The target was heat shock protein 15 from Gammaproteobacteria, a small RNA-binding protein. The site covered by the starting design lay mainly along two helical stretches in the latter part of the target's chain.

Target sequence: MESGLRLDKWLWVSRLYRTRTLATESVNGGKVRVNGQSAKPARLLRTGDEVSLIRGGEPMTVLVRGMAAQRVPAKDVPALYEETAESLATRQALRAQRALTGPAGYAGKGRPDKHARRALQRLREAQGE

The starting design was a three-helix minibinder of 76 residues: YSEEEVREFLREARKRLIEDLEFGFKHGSGRILRHALVLIALYDVLKATKDPSSRETLIKNIKKIAKQIRGLKKAQ

Computed backbone of the complex, before any changes:
Amino acid sequence: MESGLRLDKWLWVSRLYRTRTLATESVNGGKVRVNGQSAKPARLLRTGDEVSLIRGGEPMTVLVRGMAAQRVPAKDVPALYEETAESLATRQALRAQRALTGPAGYAGKGRPDKHARRALQRLREAQGE
Amino acid sequence: YSEEEVREFLREARKRLIEDLEFGFKHGSGRILRHALVLIALYDVLKATKDPSSRETLIKNIKKIAKQIRGLKKAQ
Repeated sequence: MESGLRLDKWLWVSRLYRTRTLATESVNGGKVRVNGQSAKPARLLRTGDEVSLIRGGEPMTVLVRGMAAQRVPAKDVPALYEETAESLATRQALRAQRALTGPAGYAGKGRPDKHARRALQRLREAQGE
Repeated sequence: YSEEEVREFLREARKRLIEDLEFGFKHGSGRILRHALVLIALYDVLKATKDPSSRETLIKNIKKIAKQIRGLKKAQ
């Protein structure tokens, strides 16, 4: 028999949200989806479900890998979920954007001309196609 | 955002990105070139992203950077 856990509780035990109340509010506020659909806090999760959320202004999508009765320490989080490759790439891209707009990001860490020239060439070739 | 809406967004964005890169080279603006490179990375992620909330967040951030590029162009 598959053991399910409420979505709001699972979000809290997996440390995706700091408190159970914040998890419940985020689900009710439409910031959390399960398998692409909005869900109620009491929705029972199963291993293999895909959970999408907004946390700290950043989107995150994870696959449910496990359950716990209590909030786990950070070292045990990998047993509960795995972030998808698309989610990680999105967060990395958003962090690169923040670095560009922050005080240190404008410091001219190197000349982008080589990369930008190759990118321009590729974009022109794709457009001409 | 649907697949079709994302494809149309990306098509228009590619045209603008070429213009931004050309402008950056013409005026020697490393800042514009760097912003455009970040846009390229975000476009690549958007192409691979199916999740609606991720698409919304990516498009929102792409538009923010595009606005920053417009401001940088006006400062030239």

All structures and binding effects described here were model predictions, and experiments might show something different.

The first step put tyrosine in place of Leu17, in the binder's first helix. The variant's predicted affinity was lower than that of the starting design, which remained the running best. Leucine had rested against the target's Leu123, whereas the variant could not be placed reliably on the target. A larger ring with a polar tip may have fitted this hydrophobic contact poorly.

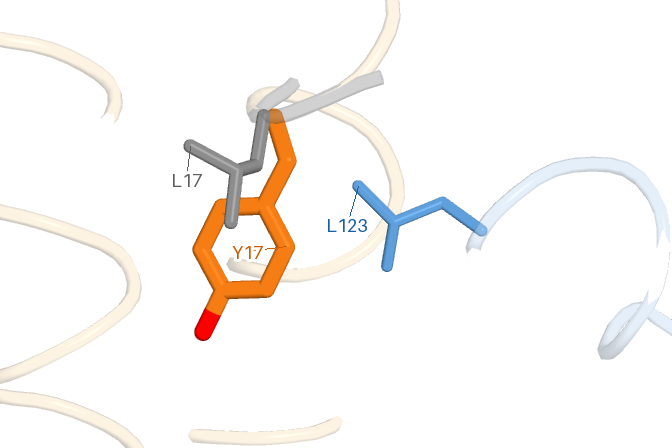
Tyrosine in place of Leu17, with the old side chain in gray, the new one in orange and the target's Leu123 in blue. Here and below, any dashes link polar atoms that lie close in one sampled model; some don't hold up in repeat predictions, and the text doesn't count them.

Tyrosine in place of Leu37, in the second helix, was assessed next, and the binder was predicted to underperform the running best. Leu37 had nestled against the target's Pro112, His115 and Ala116. No dependable pose emerged for the variant, so crowding by the ring was only a plausible explanation. Leucine stayed.

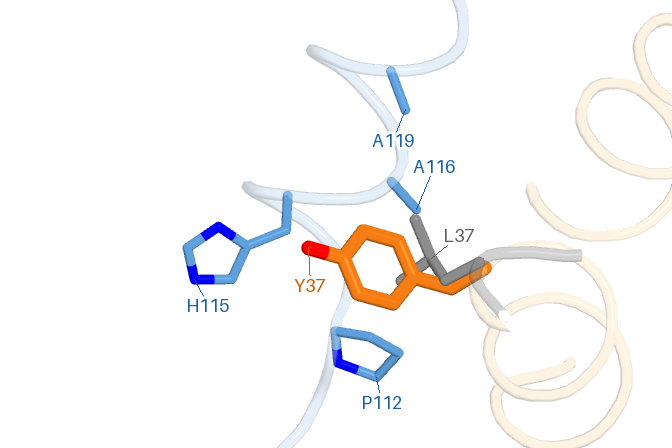
Tyrosine in place of Leu37, near the target's Pro112, His115, Ala116 and Ala119.

With threonine in place of Ser54 and glutamate in place of Asn61, both in the third helix, predicted binding held about level. Threonine firmed up serine's marginal contact with the target's Pro59. Glutamate still met the target's Leu94 but lost the packing and hydrogen bond that asparagine had made with Gln97. A gain and a loss may have cancelled, or neither mattered much. The pair was not carried forward.

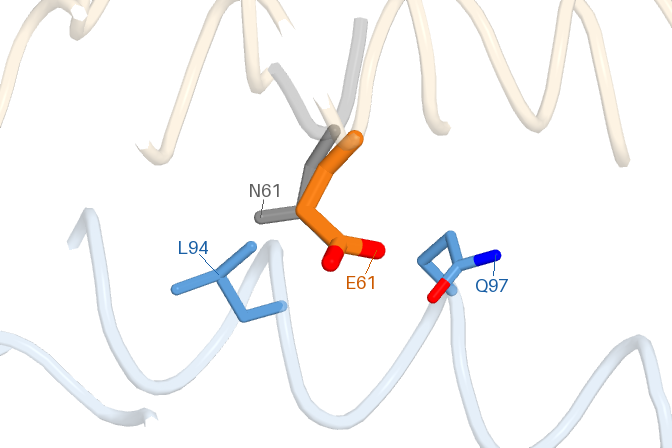
Glutamate in place of Asn61, beside the target's Leu94 and Gln97.

Glycine in place of Leu21, in the first helix, made for a far worse binder in the predictions. Leucine had covered the target's Ala116 and Leu120, and the variant had no trustworthy pose. Glycine offers no side chain to bury and tends to loosen a helix, and either effect could have contributed. The running best was unchanged.

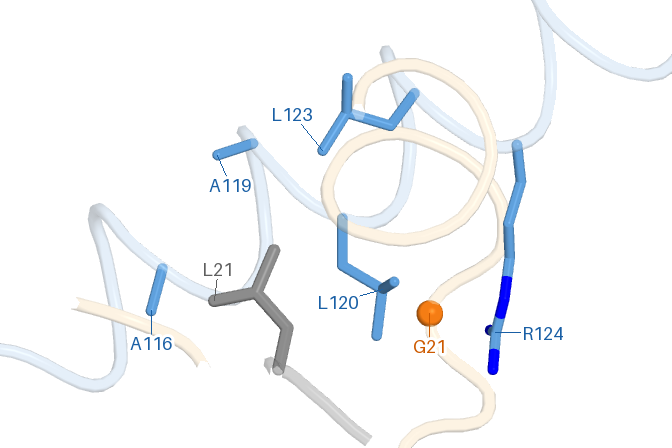
Glycine in place of Leu21, laid onto the earlier design's pose near the target's Ala116, Leu120 and Leu123.

The next step put tyrosine in place of Arg34 and phenylalanine in place of His35, in the second helix. Computed affinity was lower than that of the running best, and both were dropped. Each original residue had touched the target's Leu100, and the arginine had also reached Pro112. With two changes and an uncertain pose, the loss could not be assigned to either ring.

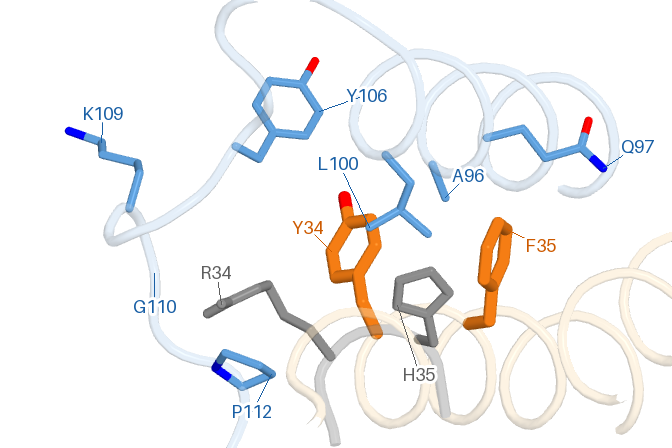
Tyrosine in place of Arg34 and phenylalanine in place of His35, with target residues including Leu100, Tyr106 and Pro112.

With phenylalanine in place of Ser53, in the third helix, the binder was predicted to outperform the running best by a wide margin. Serine had made no lasting contact, but the ring lay against the target's Lys31, Val32, Arg33, Ser52, Leu53 and Ile54, a surface formed mostly by strands. Aliphatic side chains, including the carbon stems of lysine and arginine, suit a nonpolar ring, so this probably supplied an additional anchor. Smaller contacts shifted elsewhere, with the binder's Val38 gaining the target's Thr101 and the binder's His35 leaving Leu100. This variant became the running best.

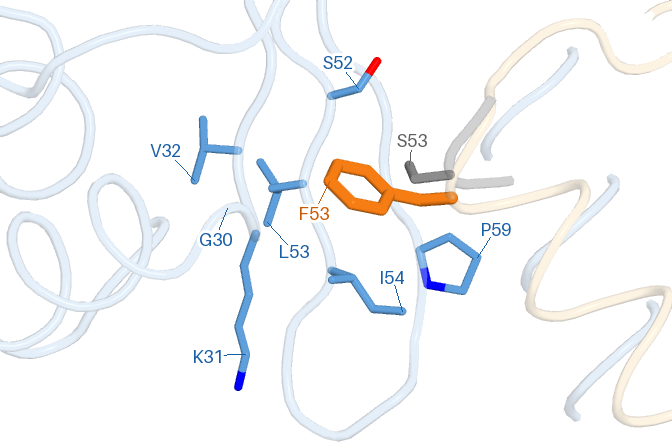
Phenylalanine in place of Ser53, with target residues including Lys31, Val32, Ser52, Leu53 and Ile54.

Modelled binding with alanine in place of Asp51, in the loop before the third helix, worsened sharply. In the running best, this aspartate hydrogen-bonded to the target's Ser52 and shared a backbone hydrogen bond with Glu86. The variant could not be positioned with confidence and was set aside. Alanine's side chain cannot hydrogen-bond, which may have left the loop less well secured.

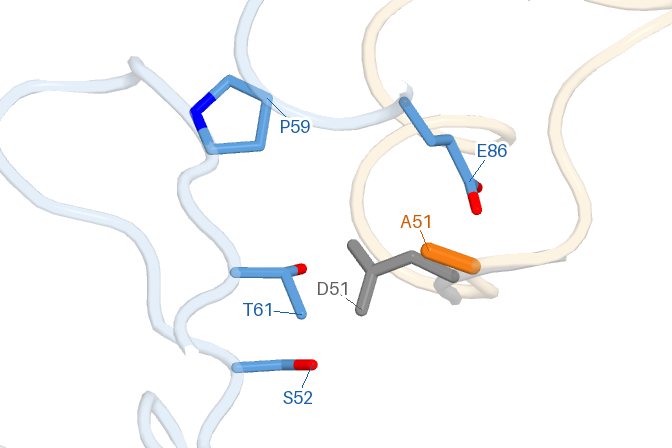
Alanine in place of Asp51, laid onto the earlier design's pose near the target's Ser52, Pro59, Thr61 and Glu86.

Asparagine in place of Phe25, in the first helix, made for an essentially unchanged binder in the predictions and was not retained. The ring had spread over the target's Asp113, Ala116, Arg117 and Leu120, a surface that asparagine only grazed. Gains elsewhere, including a salt bridge from the binder's Asp44 to the target's Arg122, may have compensated. Broad contact did not make a residue indispensable.

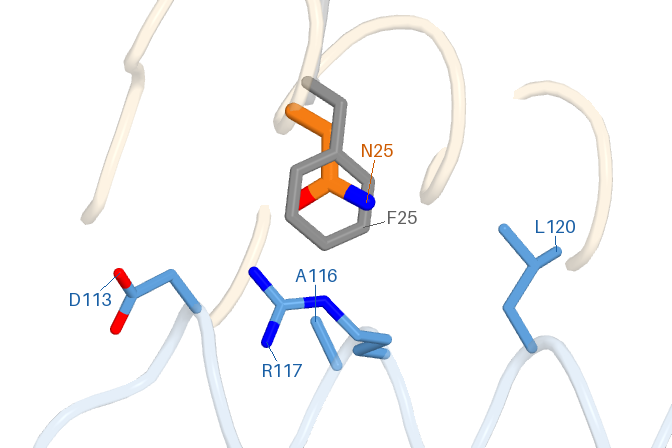
Asparagine in place of Phe25, by the target's Asp113, Ala116, Arg117 and Leu120.

For proline in place of Asp51, predicted affinity was far lower than that of the running best. As with alanine, no reliable pose emerged. Proline lacks both the carboxylate and a backbone amide hydrogen, and it restricts a loop's shape, so it may have disrupted the links to the target's Ser52 and Glu86. Aspartate stayed.

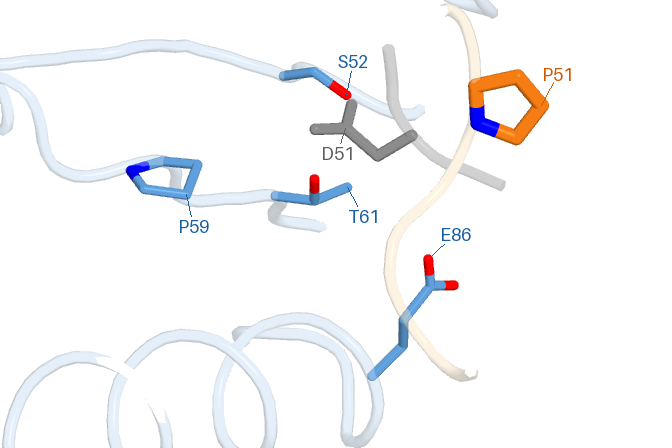
Proline in place of Asp51, laid onto the earlier design's pose near the target's Ser52, Pro59, Thr61 and Glu86.

Isoleucine in place of Leu17 and leucine in place of Ile65 were assessed together, and the binder was predicted to outperform the running best. Ile17 kept the contact with the target's Leu123. In the third helix, Leu65 only brushed the target's Gln97 and Leu100, where isoleucine had packed against Gln97. Meanwhile the binder's His35, Val38 and Leu42 gained the target's Leu100, Ala96 and Leu94, respectively, although other contacts were lost. Subtle repacking may have explained the gain, but neither replacement could be credited alone. Both were carried forward.

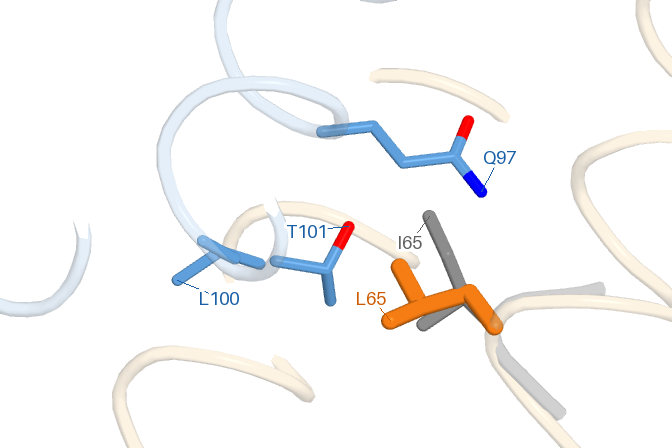
Leucine in place of Ile65, near the target's Gln97, Leu100 and Thr101.

Computed binding with lysine in place of Leu58, in the third helix, worsened greatly. Leucine had leaned on the target's Thr90, whereas lysine formed a salt bridge with Glu86. The binder's Leu42 also lost the target's Ala93 and Leu94, and the binder's Asp51 lost its bond to Ser52. The new charge pair apparently did not repay these losses, and leucine was kept.

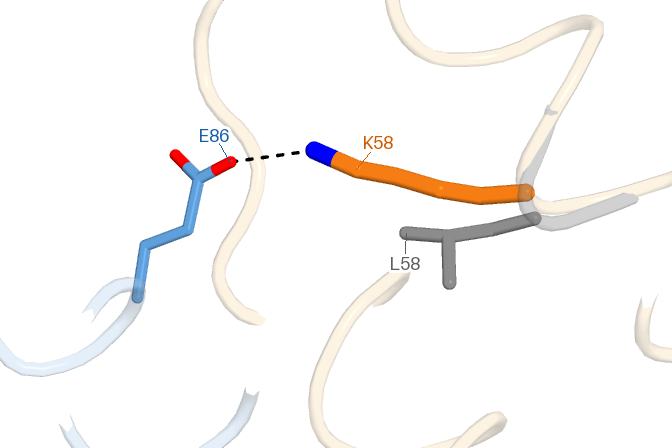
Lysine in place of Leu58, with the old binder laid onto the new pose beside the target's Glu86.

Valine in place of Leu33, in the second helix, together with leucine in place of Asp51, made for a worse predicted binder. The shorter valine scarcely reached the target's Pro112 and Ala116, against which Leu33 had sat. Leu51 traded the hydrogen bond to the target's Ser52 for packing against Thr61 and Glu86. The result fitted a preference for aspartate in the loop, though valine could have shared the blame. Neither was kept.

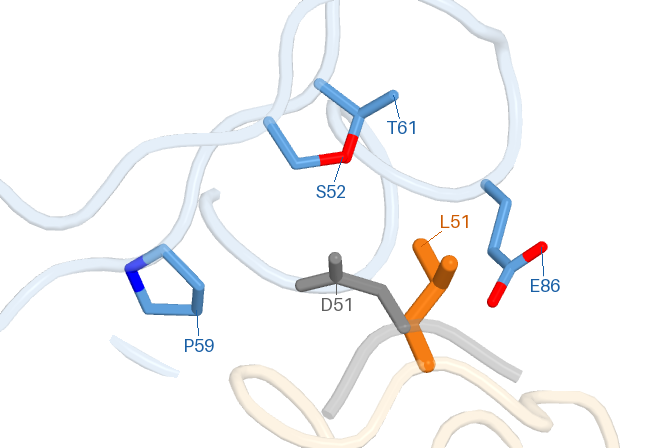
Leucine in place of Asp51, near the target's Ser52, Pro59, Thr61 and Glu86.

With tyrosine in place of Phe53, modelled affinity was lower than that of the running best, so phenylalanine remained. Tyrosine covered the same patch and added hydrogen bonds to the backbone of the target's Gly30 and Val32, while the binder's Arg34 lost touch with the target's Tyr106. These contacts did not clearly explain the decline. Possibly stripping water from the hydroxyl cost more than its bonds returned.

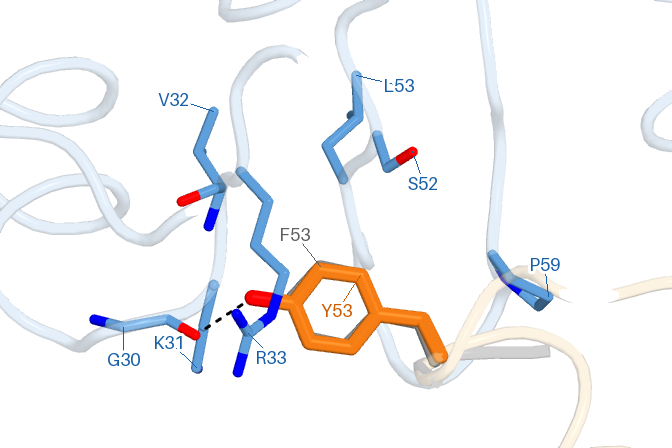
Tyrosine in place of Phe53, with target residues including Gly30, Lys31, Val32 and Arg33.

When lysine in place of Leu21 was assessed, the binder was predicted to underperform the running best severely. Leucine had lain against the target's Leu120, but lysine found no stable partner. The whole binder shifted, and its Arg14 came away from the target's Leu123, Ala126 and Gln127. Taken with the glycine result, this suggested a need for hydrophobic bulk here, and leucine stayed.

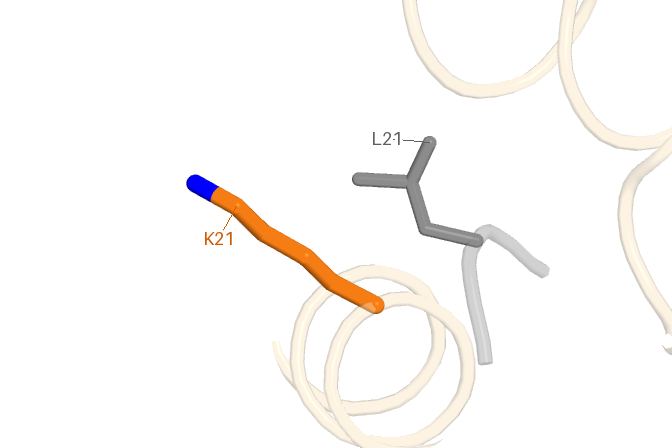
Lysine in place of Leu21, with the old binder laid onto the new pose and no target residue close enough to draw.

Predicted binding with alanine in place of Arg16, in the first helix, held about steady. Neither side chain engaged the target consistently, which probably explained the indifference. A new contact between the binder's Arg31 and the target's Tyr106 brought no evident benefit, and the replacement was not adopted.

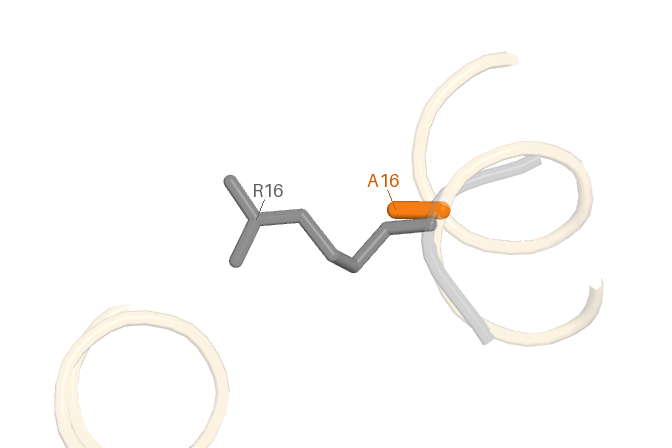
Alanine in place of Arg16, with no target residue close enough to draw.

Alanine in place of Val45, in the second helix, made for a better binder in the predictions and gave a new running best. Valine had touched the target's Ala89 and Thr90, while alanine touched only Thr90, so the contacts alone did not account for the gain. Alanine favors helices more than the branched valine does, and its small size may also have eased a tight fit.

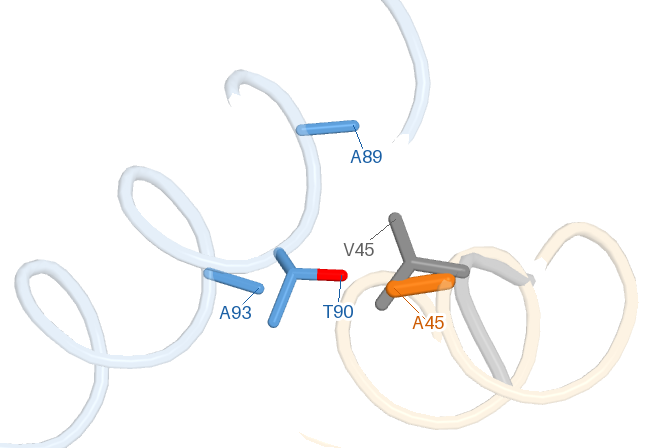
Alanine in place of Val45, near the target's Ala89, Thr90 and Ala93.

For proline in place of Arg14, in the first helix, computed affinity was about the same as that of the running best. Arginine had lain along the target's Leu123, Ala126 and Gln127 and hydrogen-bonded to the backbone of Ala126, whereas proline kept only Gln127. Other contacts in this area were lost too, but the binder's Leu21 gained the target's Ala116 and Ala119, perhaps offsetting the cost of a residue that usually strains helices. Arginine was retained.

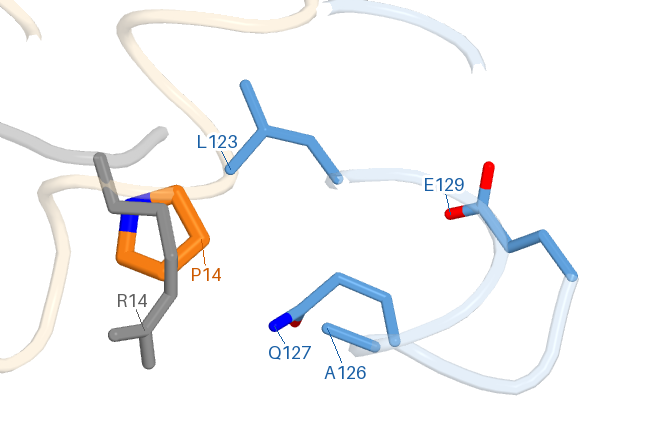
Proline in place of Arg14, near the target's Leu123, Ala126, Gln127 and Glu129.

With glutamate in place of Leu58, the binder was predicted to fall far short of the running best, which stood. Glutamate still packed against the target's Thr90 and added a hydrogen bond to it, while the binder's Ser54 lost the target's Pro59. These modest changes hardly explained so large a drop. Since both charges had fared badly here, the likely cost lay in partly burying a charged group.

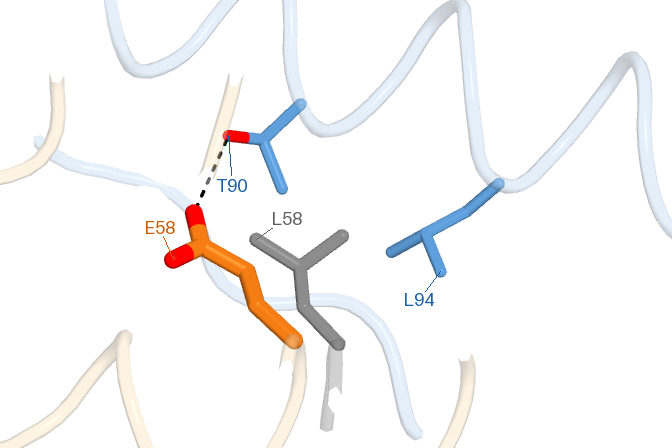
Glutamate in place of Leu58, beside the target's Thr90 and Leu94.

The best design overall carried isoleucine in place of Leu17, alanine in place of Val45, phenylalanine in place of Ser53 and leucine in place of Ile65. It was predicted to bind far better than the starting design, and its interface was modelled with confidence.

Its sequence was: YSEEEVREFLREARKRIIEDLEFGFKHGSGRILRHALVLIALYDALKATKDPFSRETLIKNIKKLAKQIRGLKKAQ

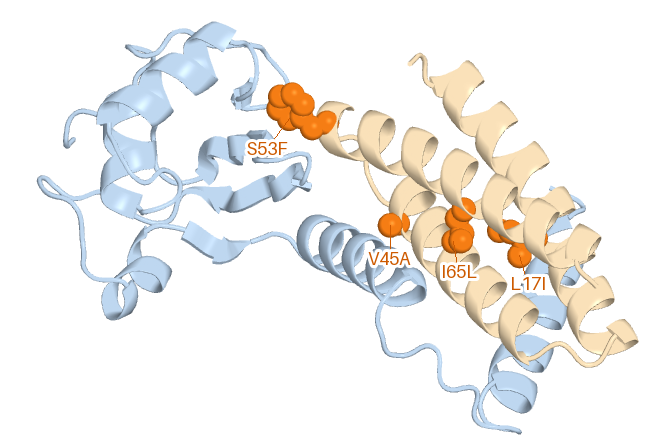
The whole final complex, with the target in pale blue, the binder in pale orange and the side chains that differ from the start as orange spheres.

The predictions favored a binder that laid mostly hydrophobic side chains along the target's helices and set a nonpolar ring on its strands. That ring, the binder's Phe53, brought the largest gain and did better than either serine or tyrosine. Nearby, the binder's loop fared best with Asp51, which hydrogen-bonded to the target's Ser52. Leucine was preferred at binder position 21 against the target's Leu120, at position 37 against Pro112, His115 and Ala116, and at position 58 against Thr90. A small alanine suited position 45, while Ile17 and Leu65 were supported only as a pair. Binder positions 14, 16 and 25 each tolerated the one replacement tried.

The predictions argued against tyrosine at binder positions 17 and 37, the tyrosine and phenylalanine pair at 34 and 35, glycine or lysine at 21, giving up aspartate at 51, and either charge at 58. At positions 53 and 58, they favored plain hydrophobic packing even when a polar alternative offered a new hydrogen bond or salt bridge.